The target was the Ner winged helix-turn-helix DNA-binding domain-containing protein from Rhizobium.

Target sequence: MHRPQQADKKTRNPVDRIEEMAAIKAKLLIAGKTLTKIDEEYKLSRGTAGTTLREPNIAGERAIAAALGTRPHLLWRTRYHASGLRKSPQPPANYERPPTMRQRQNDAAA

Starting minibinder: SKSYKELRAKVFLEFIKKIKDLQKKKNESEESAKKVLEEYVESLKDENPKKYEPGKEVVEYLFQ

Predicted starting complex, target first:
């Protein structure tokens, strides 16, 4: 039906980024891939794959997606349009650290 | 309470923990991990119904 307007920057959704990061970590674990080996295999600077889980990094996104046998837009819905085109510029919220789920867990324990 | 997406994120985090526990056995295959996670999700139907549908979606996402 209706989707949020682009101008609605007040609607930040750190849960989307937390879920996205957790989902990618789970895929990596199932595939037996480590962030360190991805850096080495795809000739990334040390720590790049790990940084990519927390914030936009096109080289890391391509490497992680390749390691998982998929495409970046299927992994990062907050960073890519459904068409596969990377968002440019990236939403500023993508560079903010999301709160930990432990803090949210206490709020949701009702 | 919090949104459906928050429940789904929590399920992903729980799956990470379960997958790490399975990997300590070293003989764990992807098919065995899938089976364990599917059985966990089916138990949610009775034990934590709010997470049942999110859990089914997470299994589908991880193994599709």
């Amino acid at each position: 039906m209706h989707r949020p307007q682009q101008a609605d920057k007040k609607t930040r959704n750190p849960v989307d980024r937390i879920e996205e990061m957790a989902a990618i970590k789970a895929k990596l674990l199932i595939a037996g891939k480590t962030l360190t080996k991805i850096d080495e295999e795809y000739k990334l600077s040390r720590g790049t794959a790990g940084t990519t889980l927390r914030e936009p990094n096109i080289a890391g996104e391509r490497a992680i997606a390749a390691a998982l046998g998929t495409r970046p837009h299927l992994l990062w819905r907050t960073r890519y349009h459904a068409s596969g085109l990377r968002k440019s510029p990236q939403p500023p919220a993508n560079y903010e650290r999301p709160p930990t789920m432990r803090q949210r867990q206490n709020d949701a324990a009702a | 309470s919090k949104s459906y997406k928050e429940l789904r994120a929590k399920v992903f985090l729980e799956f990470i923990k379960k997958i790490k526990d399975l990997q300590k056995k070293k003989n764990e295959s992807e098919e065995s991990a899938k089976k364990v996670l599917e059985e966990y999700v089916e138990s949610l139907k009775d034990e934590n119904p709010k997470k049942y549908e999110p859990g089914k979606e997470v299994v589908e996402y991880l193994f599709q």

Every structure and change in binding here came from computer prediction, with nothing measured at the bench.

## Candidate 1

We begin with I19L+L62Y. The binder's Ile19, on helix 1, lay against target Ala26, Leu29 and Ile30, and its Leu62, on helix 3, against target Ala26, Lys27 and Ile30. The pair made predicted binding weaker, so the starting design remained our reference, the one to beat. No reliable bound arrangement emerged. Tyrosine may have been too bulky, but the two effects could not be separated.

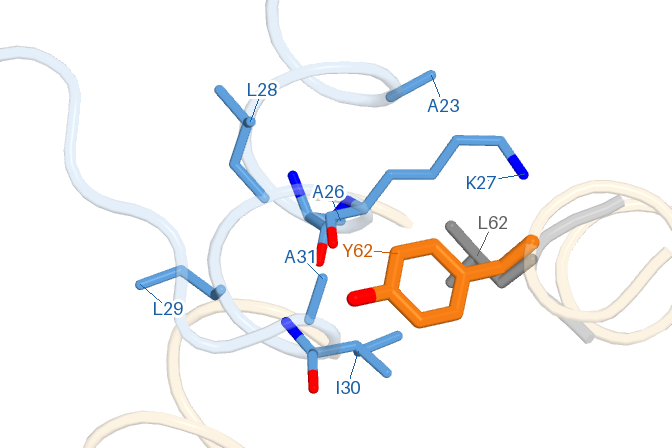
L62Y is overlaid on the earlier pose near target Ala26, Lys27 and Ile30, with the old side chain gray, the new one orange and target residues blue. Only one of the repeated predictions is pictured each time, with dashes for its possible hydrogen bonds; only those that persist from model to model count as bonds in the text.

## Candidate 2

Next came I19L+K24R. Binder Ile19 touched target Ala26, Leu29 and Ile30, while binder Lys24 had no lasting partner. With both applied, contact with the target was expected to strengthen greatly, and this became the reference.

Leu19 met the same three residues, and Arg24 stayed free. The binder shifted, losing hydrogen bonds from its Gln23 and Tyr61 to the target backbone, along with Tyr61's contact with target Ala23. Perhaps leucine's shape suited the nonpolar patch better, although neither substitution was tested alone.

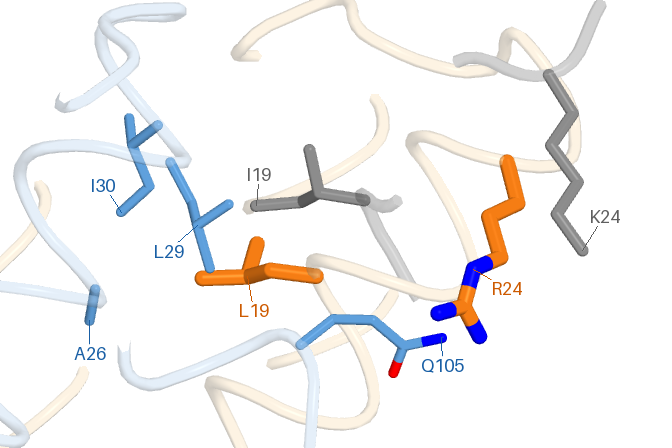
I19L+K24R is shown with target Ala26, Leu29, Ile30 and Gln105.

## Candidate 3

In K2A+D46N, the binder's Lys2, in a loop, only grazed target Asn13, and its Asp46, on helix 2, made no consistent contact. The pair was predicted to be beneficial for binding and was carried into the reference. Neither new residue settled against the target, so the contacts left this gain unexplained.

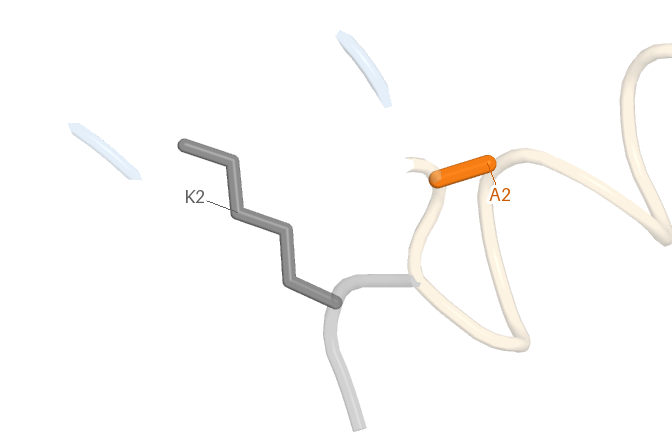
K2A is shown with the old binder laid onto the new pose and no target residue near enough to draw.

## Candidate 4

Now consider E6S+K10Q. Binder Glu6 rested on target Val15 and formed a salt bridge with target Arg104, while binder Lys10 leaned on target Met101. These substitutions made modelled binding weaker and were dropped. The binder moved, Ser6 only brushed Val15, and Gln10 found no regular partner. Losing the reach or charge of the old side chains plausibly loosened this end of the helix.

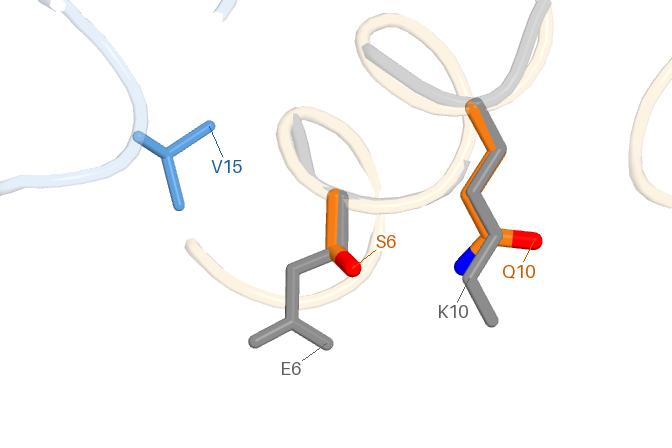
E6S+K10Q appears with target Val15, the old binder laid onto the new pose.

## Candidate 5

L13I+I16K changed the middle of helix 1, where binder Leu13 touched target Ala22 and binder Ile16 covered target Ala22, Lys25 and Ala26. Once it was applied, contact was expected to weaken sharply, and the reference stood. The binder could not be placed with confidence. Lysine would have brought positive charge beside target Lys25, and isoleucine's branching near the backbone may also have fitted poorly at 13.

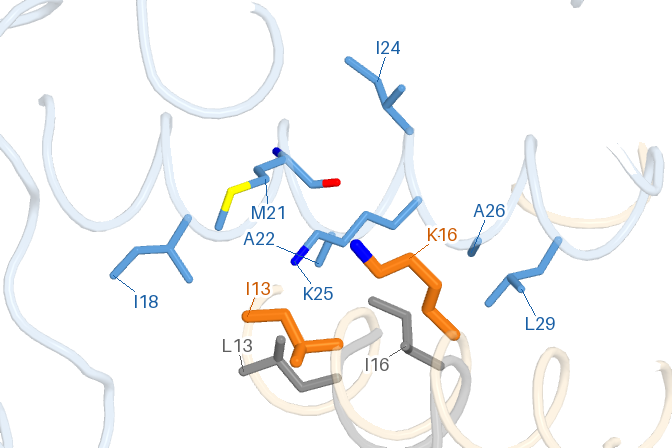
L13I+I16K is overlaid on the earlier pose near target Ala22, Lys25 and Ala26.

## Candidate 6

With K5N+L19Y, the residues at stake were binder Lys5, salt-bridged to target Asp16, and binder Leu19, seated on target Ala26, Leu29 and Ile30. The combination was predicted to be highly detrimental and was set aside. Its bound position was uncertain. Asparagine could not supply the charge for that bridge, and tyrosine may have overfilled leucine's space.

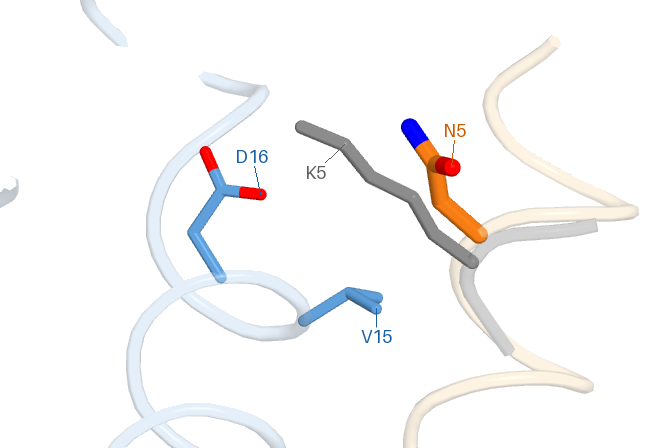
K5N is superimposed on the earlier pose beside target Val15 and Asp16.

## Candidate 7

Over on helix 3 came Y61E+L62F. Binder Tyr61 lay along target Lys27, and binder Leu62 met target Ala26 and Ile30. The pair made computed binding far weaker, leaving the reference unchanged. You might picture glutamate pairing with that lysine, but no dependable complex supported the idea. Losing tyrosine's broad ring or crowding position 62 could each have hurt.

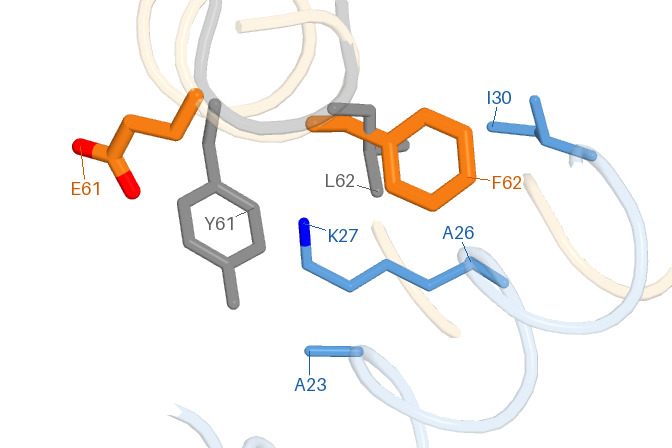
Y61E+L62F is laid onto the earlier pose by target Ala26, Lys27 and Ile30.

## Candidate 8

R8M+A9E involved two binder residues touching target Glu19: Arg8, which also formed a salt bridge with it, and Ala9. With these substitutions, contact was expected to weaken severely, and neither was kept. No clear pose resulted, but think about the charges. A positive partner for Glu19 vanished and a negative neighbour arrived, probably turning attraction into repulsion.

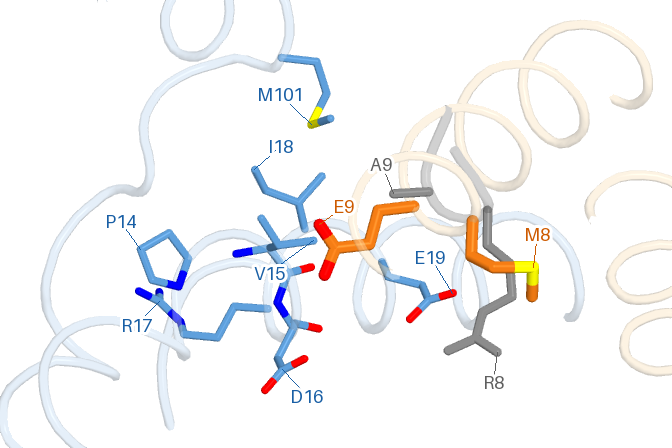
R8M+A9E is overlaid on the earlier pose near target Val15, Asp16 and Glu19.

## Candidate 9

Then came L19T+E30H. Binder Leu19 spanned target Ala26, Leu29 and Ile30, and binder Glu30, from helix 2, also reached Ile30. The change was predicted to be very harmful to binding, so the reference held. Thr19 retained only Leu29 and His30 scarcely reached Ile30, although binder Phe15 now touched that residue. Smaller, more polar threonine likely covered the hydrophobic patch poorly, with histidine possibly adding to the loss.

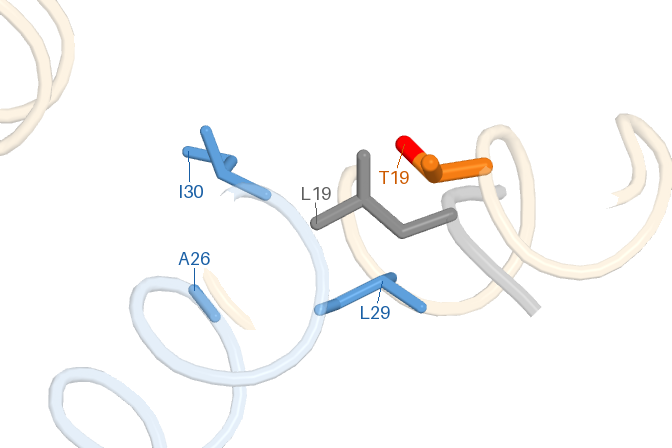
L19T is shown facing target Ala26, Leu29 and Ile30.

## Candidate 10

K10S+L62Q replaced binder Lys10, which rested against target Met101, and binder Leu62, which contacted target Ala26 and Ile30. It made predicted binding much weaker and went no further. There was no trustworthy placement to inspect. Glutamine's polar amide may have been ill suited to those nonpolar neighbours, and serine too short to reach Met101.

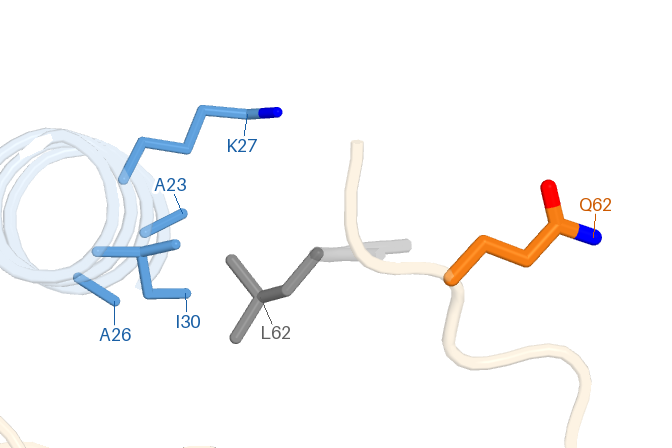
L62Q is superimposed on the earlier pose near target Ala26, Lys27 and Ile30.

## Candidate 11

Take I16V+D21E next. Binder Ile16 sat over target Ala22, Lys25 and Ala26, whereas binder Asp21 had no persistent contact. When both were replaced, contact with the target was expected to strengthen, and this became the reference. Val16 held all three neighbours with one carbon fewer, and Glu21 remained unengaged. Valine may have fitted more comfortably, or glutamate, a better helix former than aspartate, may have steadied helix 1.

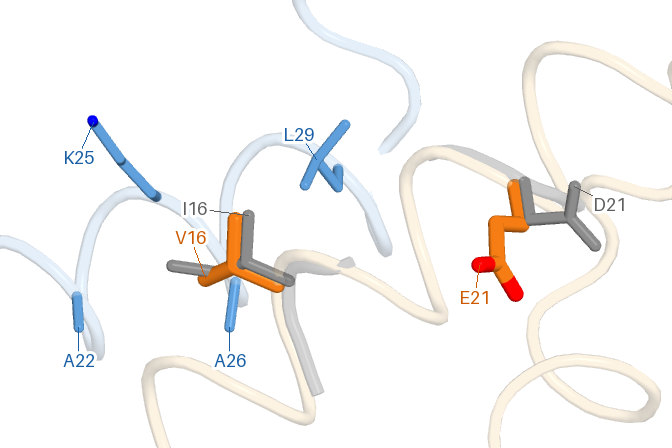
I16V+D21E appears with target Ala22, Lys25, Ala26 and Leu29.

## Candidate 12

E6K+F12A altered binder Glu6, then touching target Val15, and binder Phe12, which stretched across target Glu19, Ala22 and Ala23. It was predicted to be strongly detrimental and was discarded. No convincing complex formed in the prediction. Alanine probably left bare much of the surface the ring had covered, though the charge reversal could have contributed.

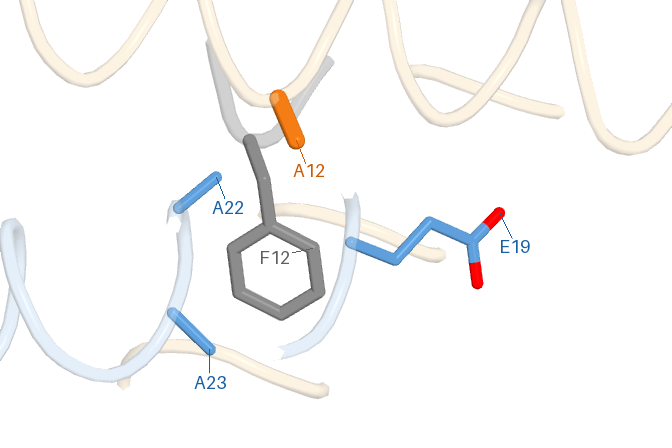
F12A is shown opposite target Glu19, Ala22 and Ala23.

## Candidate 13

In L13I+Q23L, binder Leu13 had been resting on target Ala22, while binder Gln23 just skimmed target Leu29. The pair made modelled binding far weaker, and the reference stayed. With the pose unresolved, contacts offered no explanation. This second setback involving L13I hinted that leucine's shape mattered there, but both times another substitution came along.

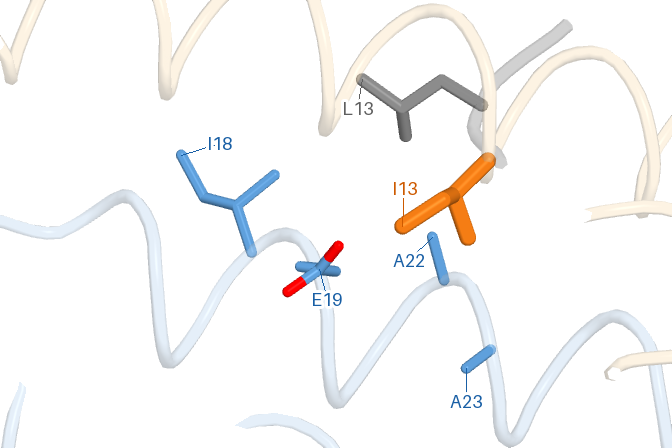
L13I is laid onto the earlier pose near target Ile18, Glu19 and Ala22.

## Candidate 14

V16W+L19A redistributed bulk along helix 1. Binder Val16 touched target Ala22, Lys25 and Ala26, and binder Leu19 touched target Ala26, Leu29 and Ile30. With this applied, contact was expected to weaken greatly, so it was not retained. Trp16 lost Ala22 and Ala19 lost Ala26. Binder Tyr61 regained target Ala23 and its hydrogen bond with target Lys27, but that apparently could not offset a poorer central fit.

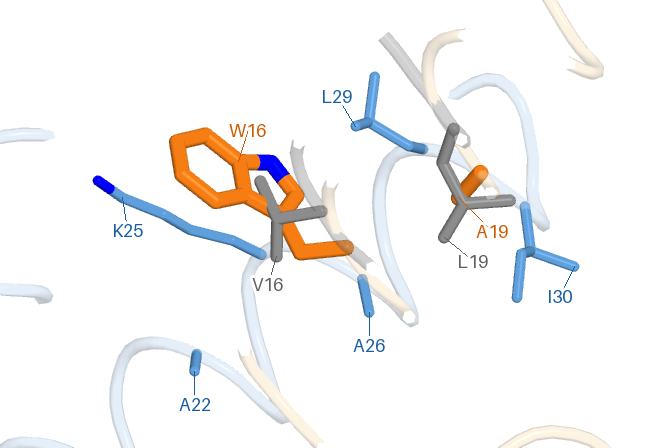
V16W+L19A appears against target Ala22, Lys25, Ala26, Leu29 and Ile30.

## Candidate 15

K5R+F12A exchanged binder Lys5, the salt-bridge partner of target Asp16, and binder Phe12, which covered target Glu19, Ala22 and Ala23. It was predicted to be very damaging to binding and was left behind. The binder's position could not be pinned down. Since arginine preserved the positive charge, the missing ring was the likelier cause.

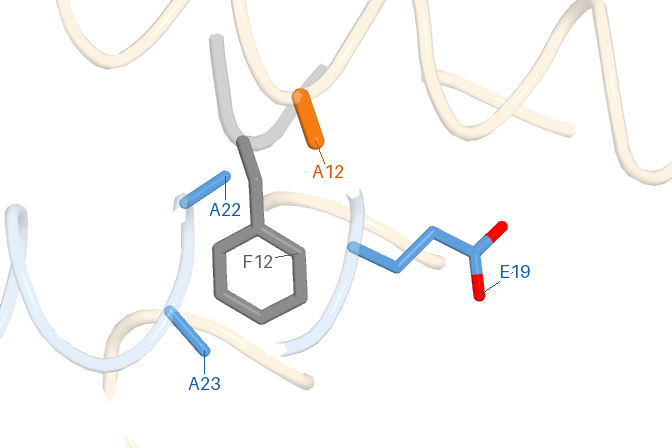
F12A is drawn with target Glu19, Ala22 and Ala23.

## Candidate 16

Now to L13A+F63W. Binder Leu13 contacted target Ala22, and binder Phe63, on helix 3, contacted target Ile30. Together the substitutions made computed binding much weaker, and the reference was kept. Ala13 hardly reached Ala22, while Trp63 still lay on Ile30. That suggested lost packing at 13, without excluding a cost from the larger ring.

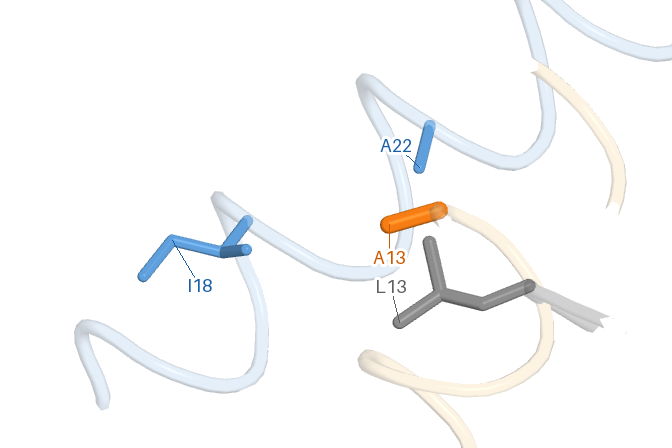
L13A is shown beside target Ile18 and Ala22.

## Candidate 17

F12S+V16W changed neighbouring turns of the helix. Binder Phe12 met target Glu19, Ala22 and Ala23, and binder Val16 met target Ala22, Lys25 and Ala26. After this exchange, contact was expected to weaken drastically, and it was not adopted. No reliable pose was found. A hollow at 12 beside a bulge at 16 may have kept the binder from lying flush against the target helix.

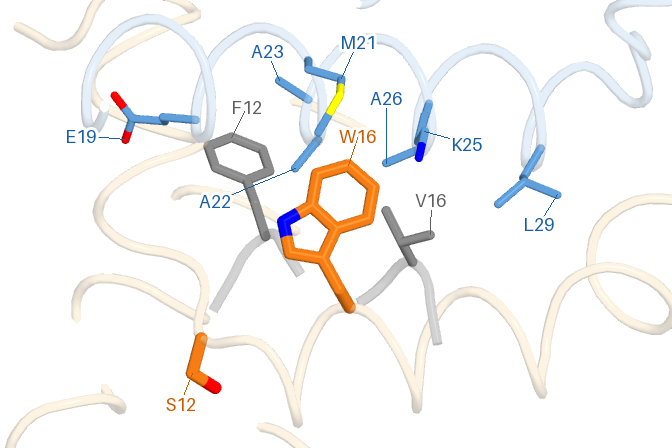
F12S+V16W is overlaid on the earlier pose along target Glu19, Ala22, Lys25 and Ala26.

## Candidate 18

For F12I+E30K, recall that binder Phe12 covered target Glu19, Ala22 and Ala23, while binder Glu30 touched target Ile30. The pair was predicted to be detrimental, and the reference stood. Both new residues kept those partners, and binder Tyr61 recovered target Ala23 and its hydrogen bond with target Lys27. The contacts therefore did not explain the loss, though isoleucine may have fitted less closely than a flat ring.

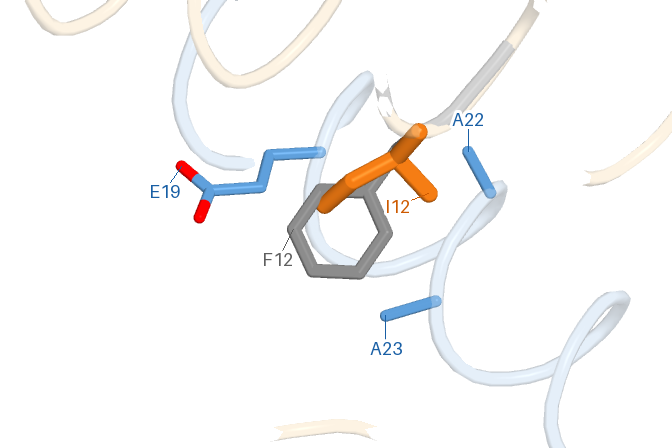
F12I appears near target Glu19, Ala22 and Ala23, with the old binder laid onto the new pose.

## Candidate 19

L19F+Y61I replaced binder Leu19, on target Ala26, Leu29 and Ile30, and binder Tyr61, on target Lys27. It made predicted binding far weaker and was rejected. The bound arrangement remained in doubt. Phenylalanine, like tyrosine earlier, may have been too large at 19, and losing the ring at 61 may also have mattered.

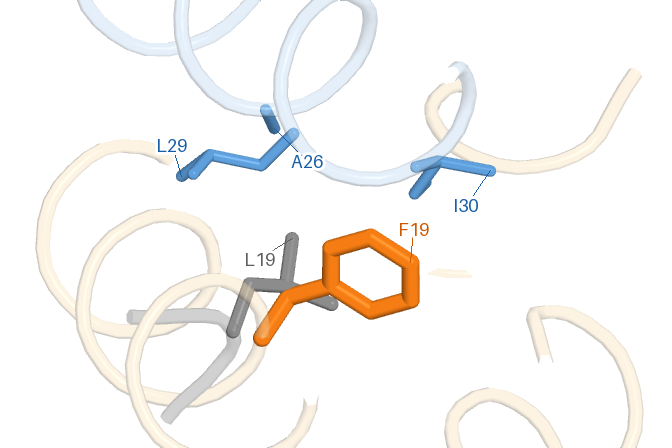
L19F is superimposed on the earlier pose against target Ala26, Leu29 and Ile30.

## What the predictions favored

The best design overall was candidate 11, carrying K2A+I16V+I19L+D21E+K24R+D46N. Its predicted binding was far better than the starting design's, and its interface was modelled with confidence.

Final sequence: SASYKELRAKVFLEFVKKLKELQRKKNESEESAKKVLEEYVESLKNENPKKYEPGKEVVEYLFQ

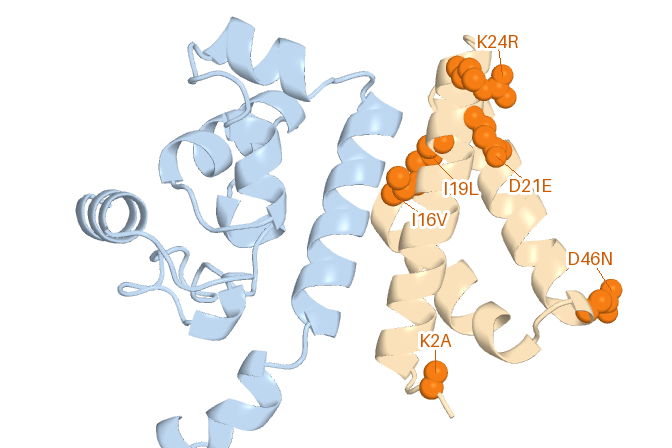
The whole final complex shows the target in pale blue and the binder in pale orange, with side chains that differ from the start as orange spheres.

So what did this target want? Because substitutions came in pairs, the lessons for single positions are inferences. Above all, the predictions favored a closely fitted hydrophobic stripe along target Ala22, Ala23, Ala26, Leu29 and Ile30. Binder helix 1 supplied most of it, with an aromatic ring at 12, leucine at 13, compact valine or isoleucine at 16, and leucine at 19. The binder's Tyr61, Leu62 and Phe63 added a leucine flanked by rings around target Ala26, Lys27 and Ile30, with binder Glu30 alongside.

At the other end, the predictions favored complementary charge: positive binder residues at 5 and 8 facing target Asp16 and Glu19, a small uncharged alanine at 9, and glutamate at 6 reaching target Val15.

The changes to avoid in the binder were shrinking 12, 13 or 19, moving the branch point at 13, putting large rings at 16, 19 or 62, removing the ring at 61, bringing polar or charged groups into the stripe, and placing an acid opposite target Glu19. The predicted gains came with subtle reshaping of the stripe and substitutions outside it, while its hydrophobic coverage and the salt bridges to target Asp16 and Glu19 were preserved.